# Nanobody swaps against a bacterial DUF4911 domain-containing protein

The target was a bacterial DUF4911 domain-containing protein.

Target sequence: MPVPLPTIDDDALVWRRIRVPERDVGFVRGVLEASEGLACMFAEKGGDLMLVSPSSQEQRLDEVIDDLRVELGAIVTERGANGGRKREPSSDGHA

Starting nanobody, numbered sequentially along the chain: QVQLQESGGGLVQAGGSLRLSCAASEHTSILSSGGWFRQAPGKEREFVAAILEIDGSTYYADSVKGRFTISRDNAKRTQYLQMSSLKPEDTAVYYCAADILEAVLLNEDDYEYWGQGTQVTVSS

Nothing was measured at the bench; all structures and binding effects were computational predictions.

## Leu31 to Phe and Ile100 to Pro

The predicted effect of these binder swaps was strongly negative, so the starting design remained the running best. Leu31 in CDR1 had rested against target Asp66, and Ile100 in CDR3 against target Asp62, Ile65 and Val76. The mutant could not be placed reliably, leaving no new contacts to read. Proline restricts the backbone and may have distorted CDR3, though the bulkier Phe could also have contributed.

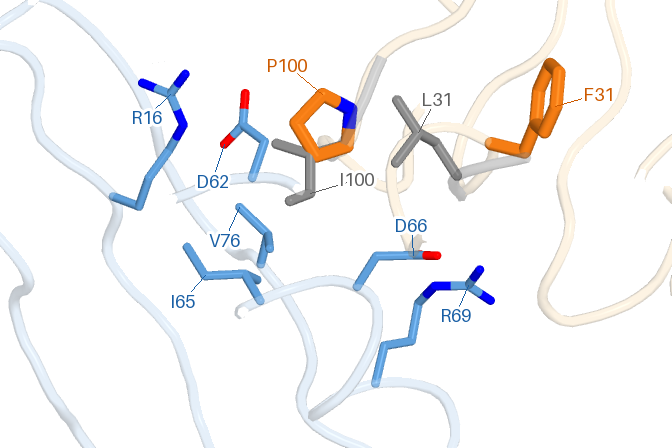
Ile100 to Pro and Leu31 to Phe on the earlier pose, with old side chains gray, new ones orange and target residues, including Asp62, Asp66 and Val76, blue. Throughout, dashed lines are the polar contacts of just the one model drawn; only those that persist from model to model count as bonds in the text.

## Asp99 to Pro, Ile100 to Met and Leu101 to Ile

Rewriting this stretch of CDR3 had a large negative predicted effect. Binder Asp99 had formed a salt bridge with target Arg79, while Leu101 lay along the target strand from Val76 to Arg79. No dependable complex emerged. Proline removed the bridging charge, a plausible cost that could not be separated from the reshaping of its hydrophobic neighbors.

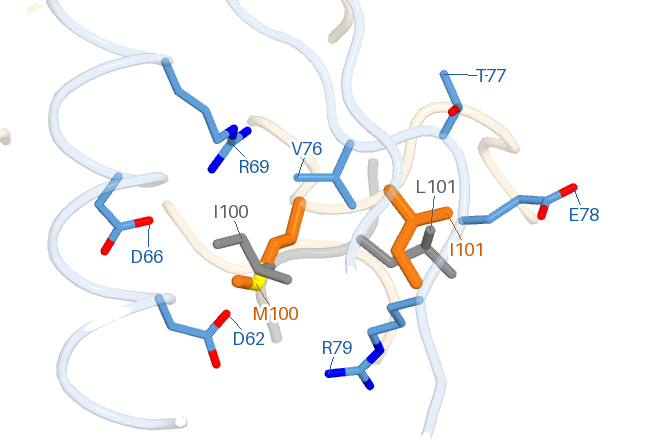
Leu101 to Ile and Ile100 to Met beside target Asp62 and Val76 through Arg79.

## Ser29 to Asp, Ile100 to Lys and Leu101 to Phe

For this mutant, the predicted effect was sharply negative. Binder Ser29 had hydrogen-bonded to target Asp66 and Arg69, so Asp may have met repulsion from the former. Lys and Phe also brought charge and bulk to aliphatic CDR3 contacts. Without a trustworthy pose, these explanations stayed conjectural.

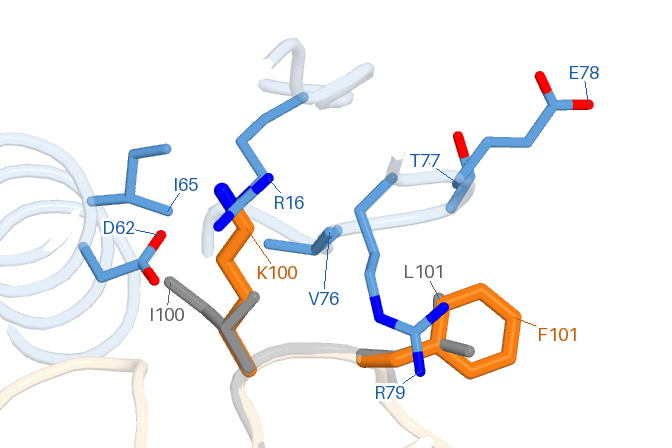
Leu101 to Phe and Ile100 to Lys overlaid near target Asp62, Ile65 and Val76.

## Leu31 to Phe and Leu101 to Ile

Replacing both binder leucines gave a strongly negative predicted effect. They had touched target Asp66 and the target strand, respectively, and their replacements had no reliable placement. Both positions stayed hydrophobic, suggesting that shape mattered at one or both.

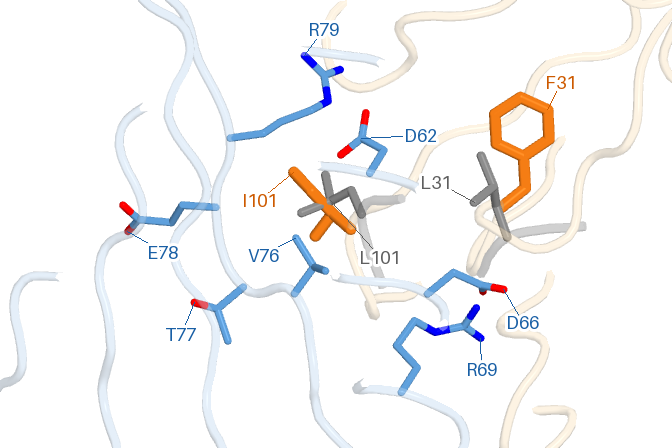
Leu101 to Ile and Leu31 to Phe with target Asp66 and Val76 through Arg79.

## Leu31 to Glu, Ile100 to Lys and Tyr113 to Asn

The predicted effect here was large and negative. Binder Tyr113 had leaned on target Gln59 and Asp62, hydrogen-bonding to the latter, and Asn was probably too short to do the same. Glu31 risked repulsion from target Asp66, while Lys100 put charge into a packing position. The model was too uncertain to distinguish these costs.

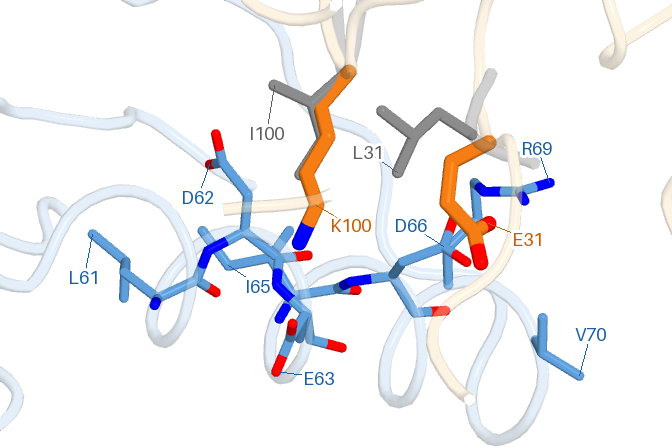
Ile100 to Lys and Leu31 to Glu overlaid near target Asp62, Ile65 and Asp66.

## Ser29 to Thr and Leu105 to Asn

Together these swaps had a strongly negative predicted effect. Thr kept the hydroxyl that binder Ser29 had offered target Asp66 and Arg69, and binder Leu105 had only grazed target Arg79. The old contacts did not explain why a credible pose disappeared.

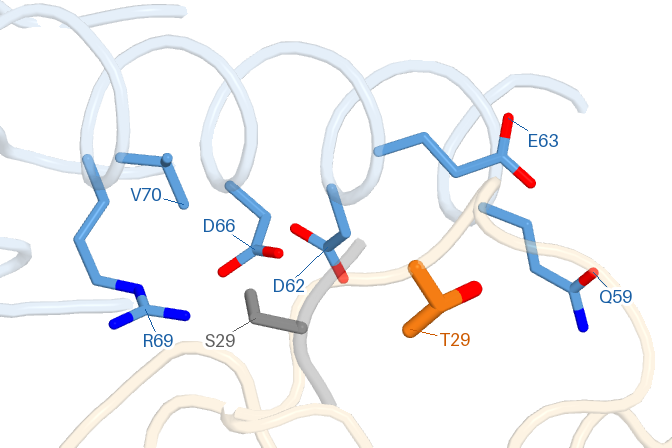
Ser29 to Thr on the earlier pose, beside target Asp66 and Arg69.

## Ile100 to Arg and Glu112 to Gln

This CDR3 pair produced a steeply negative predicted effect. Binder Glu112 had sat near the like charge of target Glu58 but also formed a salt bridge with target Arg87. Neutral Gln would have given up that attraction along with the repulsion, and the long Arg may have fitted poorly in place of Ile100. The mutant's orientation was unresolved.

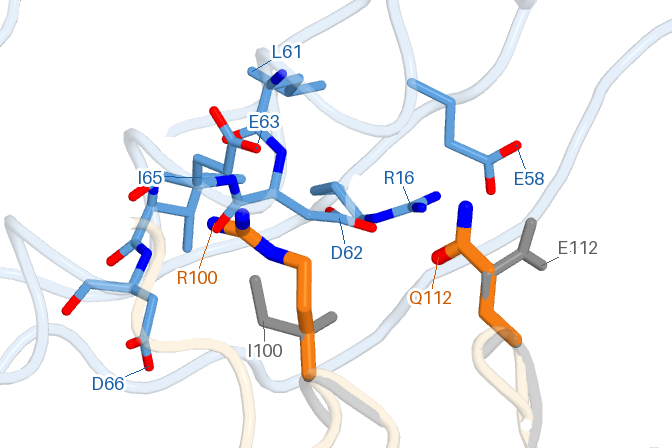
Ile100 to Arg and Glu112 to Gln overlaid near target Glu58, Asp62 and Ile65.

## Leu101 to Ala and Tyr113 to Lys

With Ala and Lys in CDR3, the predicted effect was heavily negative. No convincing complex formed in the model. Ala removed most of the side chain that had covered the target strand, and Lys removed the ring beside target Gln59 and Asp62, so lost packing was a reasonable guess.

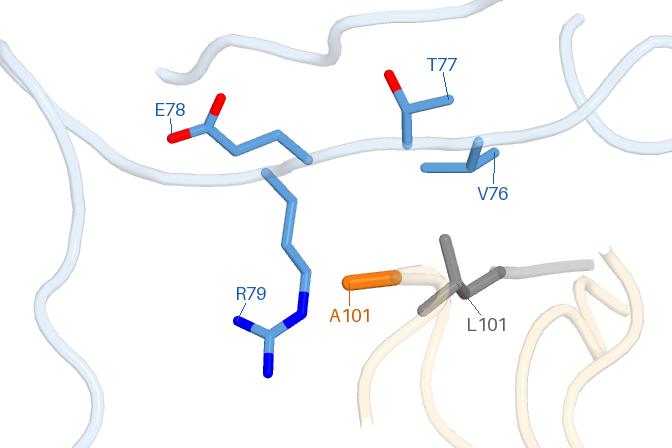
Leu101 to Ala beside target Val76, Thr77, Glu78 and Arg79.

## Ser32 to Gly, Asp99 to Glu and Ile100 to Val

The combined predicted effect was strongly negative. Gly removed the binder hydroxyl that had bonded to target Arg69, Glu lengthened the acid paired with target Arg79, and Val shortened the side chain against target Ile65 and Val76. With the pose in doubt, no single swap could be blamed.

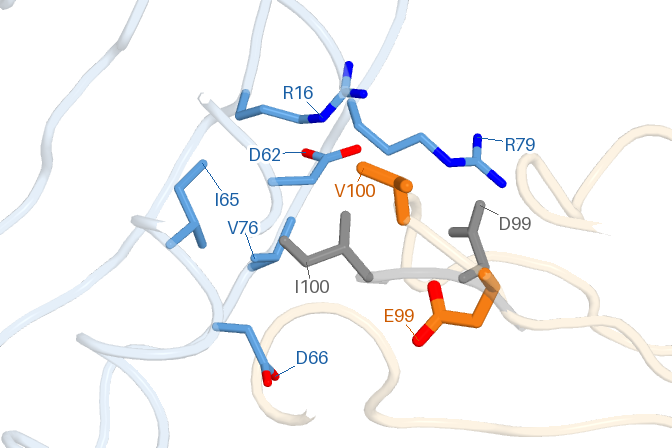
Ile100 to Val and Asp99 to Glu overlaid near target Asp62, Val76 and Arg79.

## Leu101 to Asn and Leu105 to Glu

Making these CDR3 leucines polar had a large negative predicted effect. Asn may have been a poor substitute for a hydrophobic side chain along the target strand. Binder Glu105 could in principle have paired with nearby target Arg79, but no reliable structure supported that.

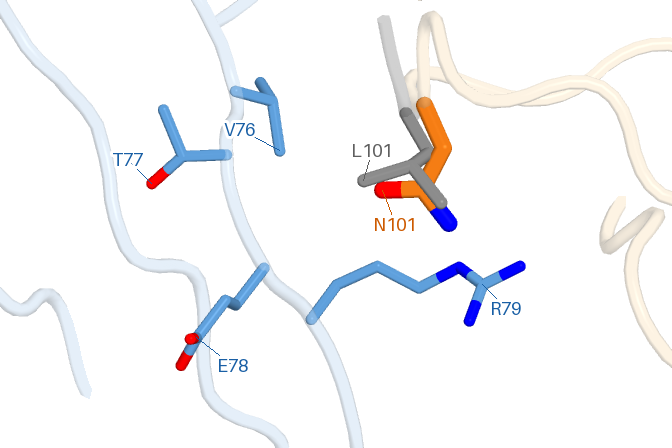
Leu101 to Asn on the earlier pose, along target Val76 through Arg79.

## Ile100 to Ser and Leu101 to Val

The predicted effect of shrinking these binder neighbors was sharply negative. Together they had spanned the target's helix and strand, and the mutant found no secure position. Small, polar Ser probably lost the packing against target Ile65 and Val76, although Val's contribution was not isolated.

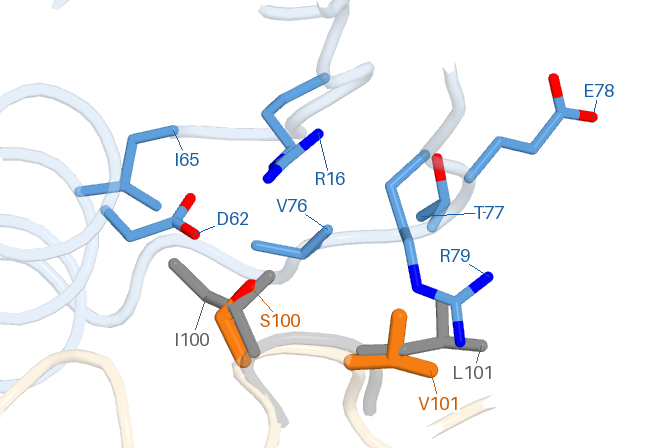
Ile100 to Ser and Leu101 to Val overlaid near target Ile65, Val76 and Arg79.

## Leu31 to Ile, Asp99 to Glu and Ile100 to Tyr

This mutant's predicted effect was strongly negative, and its contacts could not be assigned. Tyr may have been too bulky for the space between target Asp62 and Val76. Altered branching beside target Asp66, or a longer acid at target Arg79, could also have mattered.

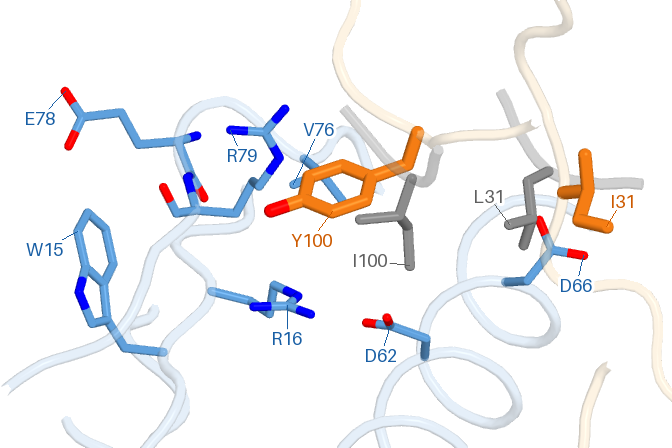
Ile100 to Tyr and Leu31 to Ile overlaid near target Asp62, Asp66 and Val76.

## Leu105 to Tyr and Asp110 to Tyr

Adding these tyrosines to CDR3 gave a large negative predicted effect. Binder Leu105 had brushed target Arg79, and binder Asp110 had hydrogen-bonded to it through the backbone. Such a bond needs no particular side chain, so the failure to find a clear pose may have reflected crowding, a changed loop shape or lost negative charge.

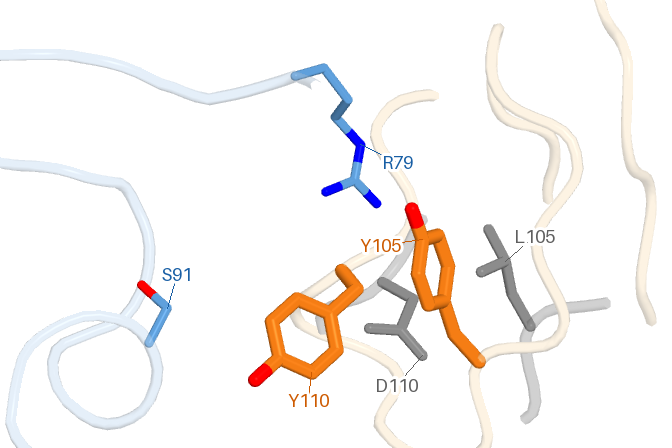
Asp110 to Tyr and Leu105 to Tyr overlaid near target Arg79 and Ser91.

## Ser32 to Tyr and Asp109 to Glu

The predicted effect was heavily negative, leaving the starting design as the running best. Binder Ser32 had hydrogen-bonded to target Arg69, whereas binder Asp109 had no lasting target contact. A large ring may have crowded that arginine, but the mutant's placement was too uncertain to tell.

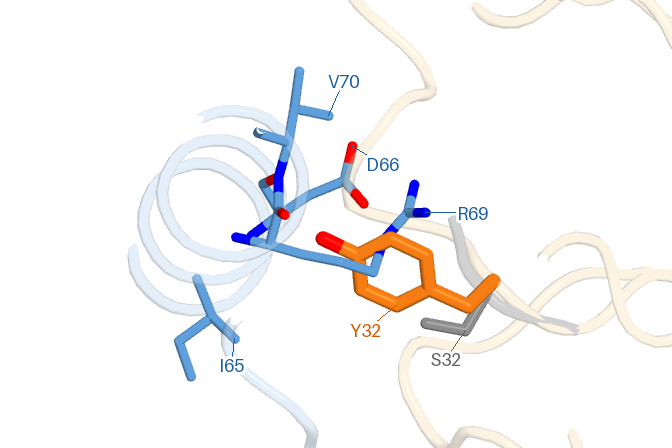
Ser32 to Tyr on the earlier pose, near target Asp66, Arg69 and Val70.

## Leu101 to Val, Glu102 to Asp and Asn107 to Asp

The predicted effect of these CDR3 swaps was positive, and all were carried forward in a new running best. Binder Glu102 had touched target Ile75 and made a main-chain hydrogen bond with target Val76. The shorter Asp kept both, added packing and further hydrogen bonding to Val76, and formed a salt bridge with target Arg69. Binder Val101 retained target Glu78 and Arg79 but released Val76 and Thr77. Position 107 made no steady contact before or after.

The nanobody also shifted. Its Gln1 and Val2 lost their contacts with the target's Gln59 and Glu63 patch, while its Ile30 settled against target Asp62 and Asp66 and bonded through its backbone to target Arg69. Linking helix and strand through Asp102 was a plausible source of the gain, though no mutant tested that swap alone.

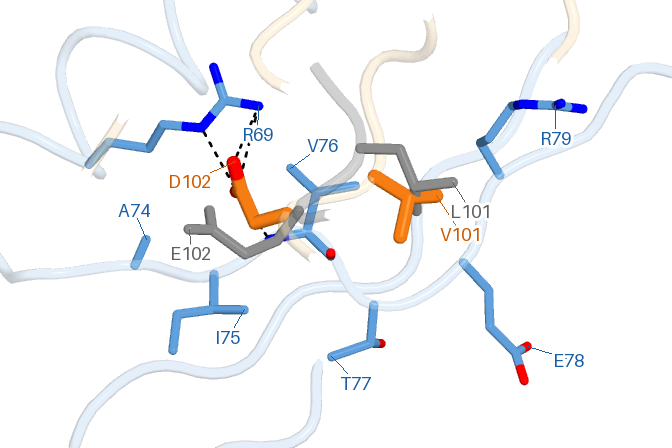
Leu101 to Val and Glu102 to Asp with target Arg69, Ile75, Val76 and Arg79.

## Ile30 to Leu, Ile100 to Val and Asp102 to Tyr

Against the new running best, these swaps had a strongly negative predicted effect and were dropped. Both binder isoleucines had touched target Asp62 and made backbone hydrogen bonds to target Arg69. Tyr could not replace Asp102's salt bridge to that arginine, a likely cost, but no trustworthy pose separated it from the changes in packing.

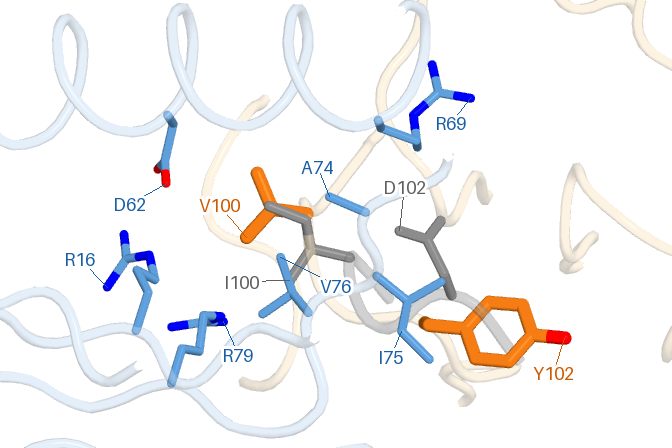
Ile100 to Val and Asp102 to Tyr with target Asp62, Arg69 and Val76.

## Thr28 to Ser and Ile30 to Val

Trimming these CDR1 residues had a positive predicted effect, and the mutant became the running best. Neither Thr28 nor Ser28 held a steady target contact. Binder Val30, like Ile, lay against target Asp62 and Asp66 and kept the backbone bond to target Arg69. These unchanged contacts left the gain unexplained.

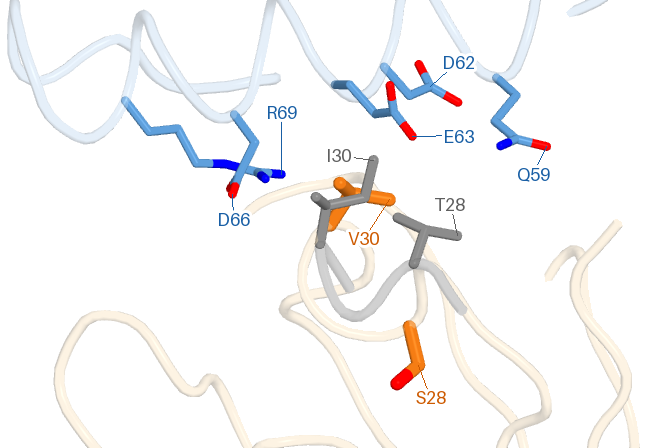
Ile30 to Val and Thr28 to Ser with target Asp62, Asp66 and Arg69.

## Ile100 to Tyr, Tyr111 to Arg and Glu112 to Lys

This combination's predicted effect was large and negative, so the running best stood. By now binder Ile100 nestled among target Arg16, Asp62, Val76 and Arg79. Binder Tyr111 skimmed Arg79, and binder Glu112 formed a salt bridge with it. The mutant could not be positioned with confidence. Its new positive charges may have repelled that arginine, while Tyr100 may have overfilled its site.

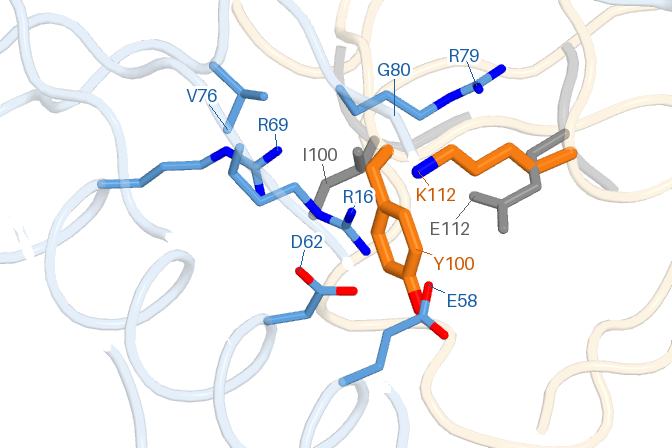
Ile100 to Tyr and Glu112 to Lys overlaid near target Glu58, Asp62 and Arg79.

## Val30 to Ile and Ser32 to Gly

For this CDR1 pair the predicted effect was positive, and both swaps were kept. The restored Ile30 touched target Asp62 and Glu63, where Val had touched Asp62 and Asp66, and preserved the backbone bond to target Arg69. Binder Ser32 by then only grazed Arg69, as did Gly, so its hydroxyl had probably become dispensable. Elsewhere, binder Asp102 regained packing against target Ile75. Gly may have let the loop settle differently, but neither swap was tested alone.

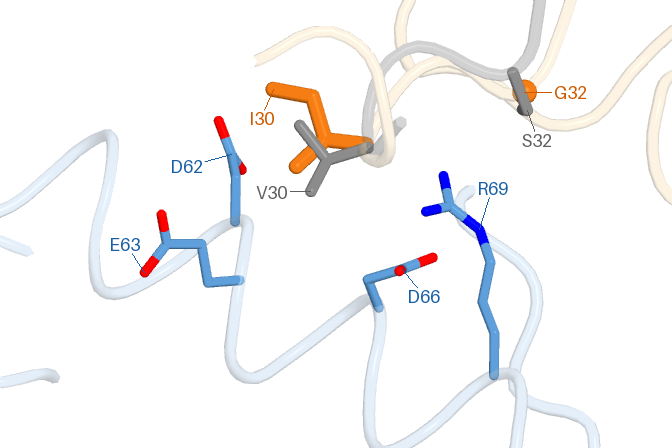
Val30 to Ile and Ser32 to Gly with target Asp62, Glu63, Asp66 and Arg69.

## What the target wanted from a binder

The overall best design carried Thr28 to Ser, Ser32 to Gly, Leu101 to Val, Glu102 to Asp and Asn107 to Asp. Relative to the start, their predicted effect was strongly positive, and the interface was modelled with confidence.

Final nanobody: QVQLQESGGGLVQAGGSLRLSCAASEHSSILGSGGWFRQAPGKEREFVAAILEIDGSTYYADSVKGRFTISRDNAKRTQYLQMSSLKPEDTAVYYCAADIVDAVLLDEDDYEYWGQGTQVTVSS

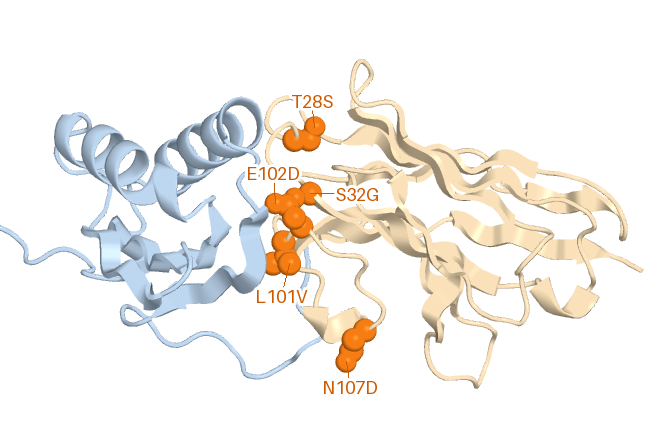
The final complex, with the target pale blue, the binder pale orange and side chains that differ from the start as orange spheres.

The predictions favored a CDR3 with aliphatic residues flanked by short acids. Binder Asp99 paired with target Arg79, Ile100 lay against target Asp62 and Arg79, and Val101 covered target Val76 through Arg79. Binder Asp102 paired with target Arg69 while hydrogen-bonding to the backbone of target Val76.

The target's arginines gathered other contacts too. Arg69 bonded to the backbones of binder Ile30 and Ile100, and Arg79 engaged the backbone of binder Asp110 and the charge of Glu112, which remained near target Glu58. Along the helix, binder His27 hydrogen-bonded to target Gln59, and position 30 accommodated branched Ile or Val, with small residues favored at 28 and 32.

The predictions also favored leaving Ile100 alone, since every mutant that replaced it fared far worse, even with Val. They argued against removing acids near the target's arginines, making position 101 polar or adding aromatic bulk at the interface. Because every mutant combined swaps, these preferences remained inferences: Leu101 to Val and Ser32 to Gly each appeared in both a much poorer mutant and the best design.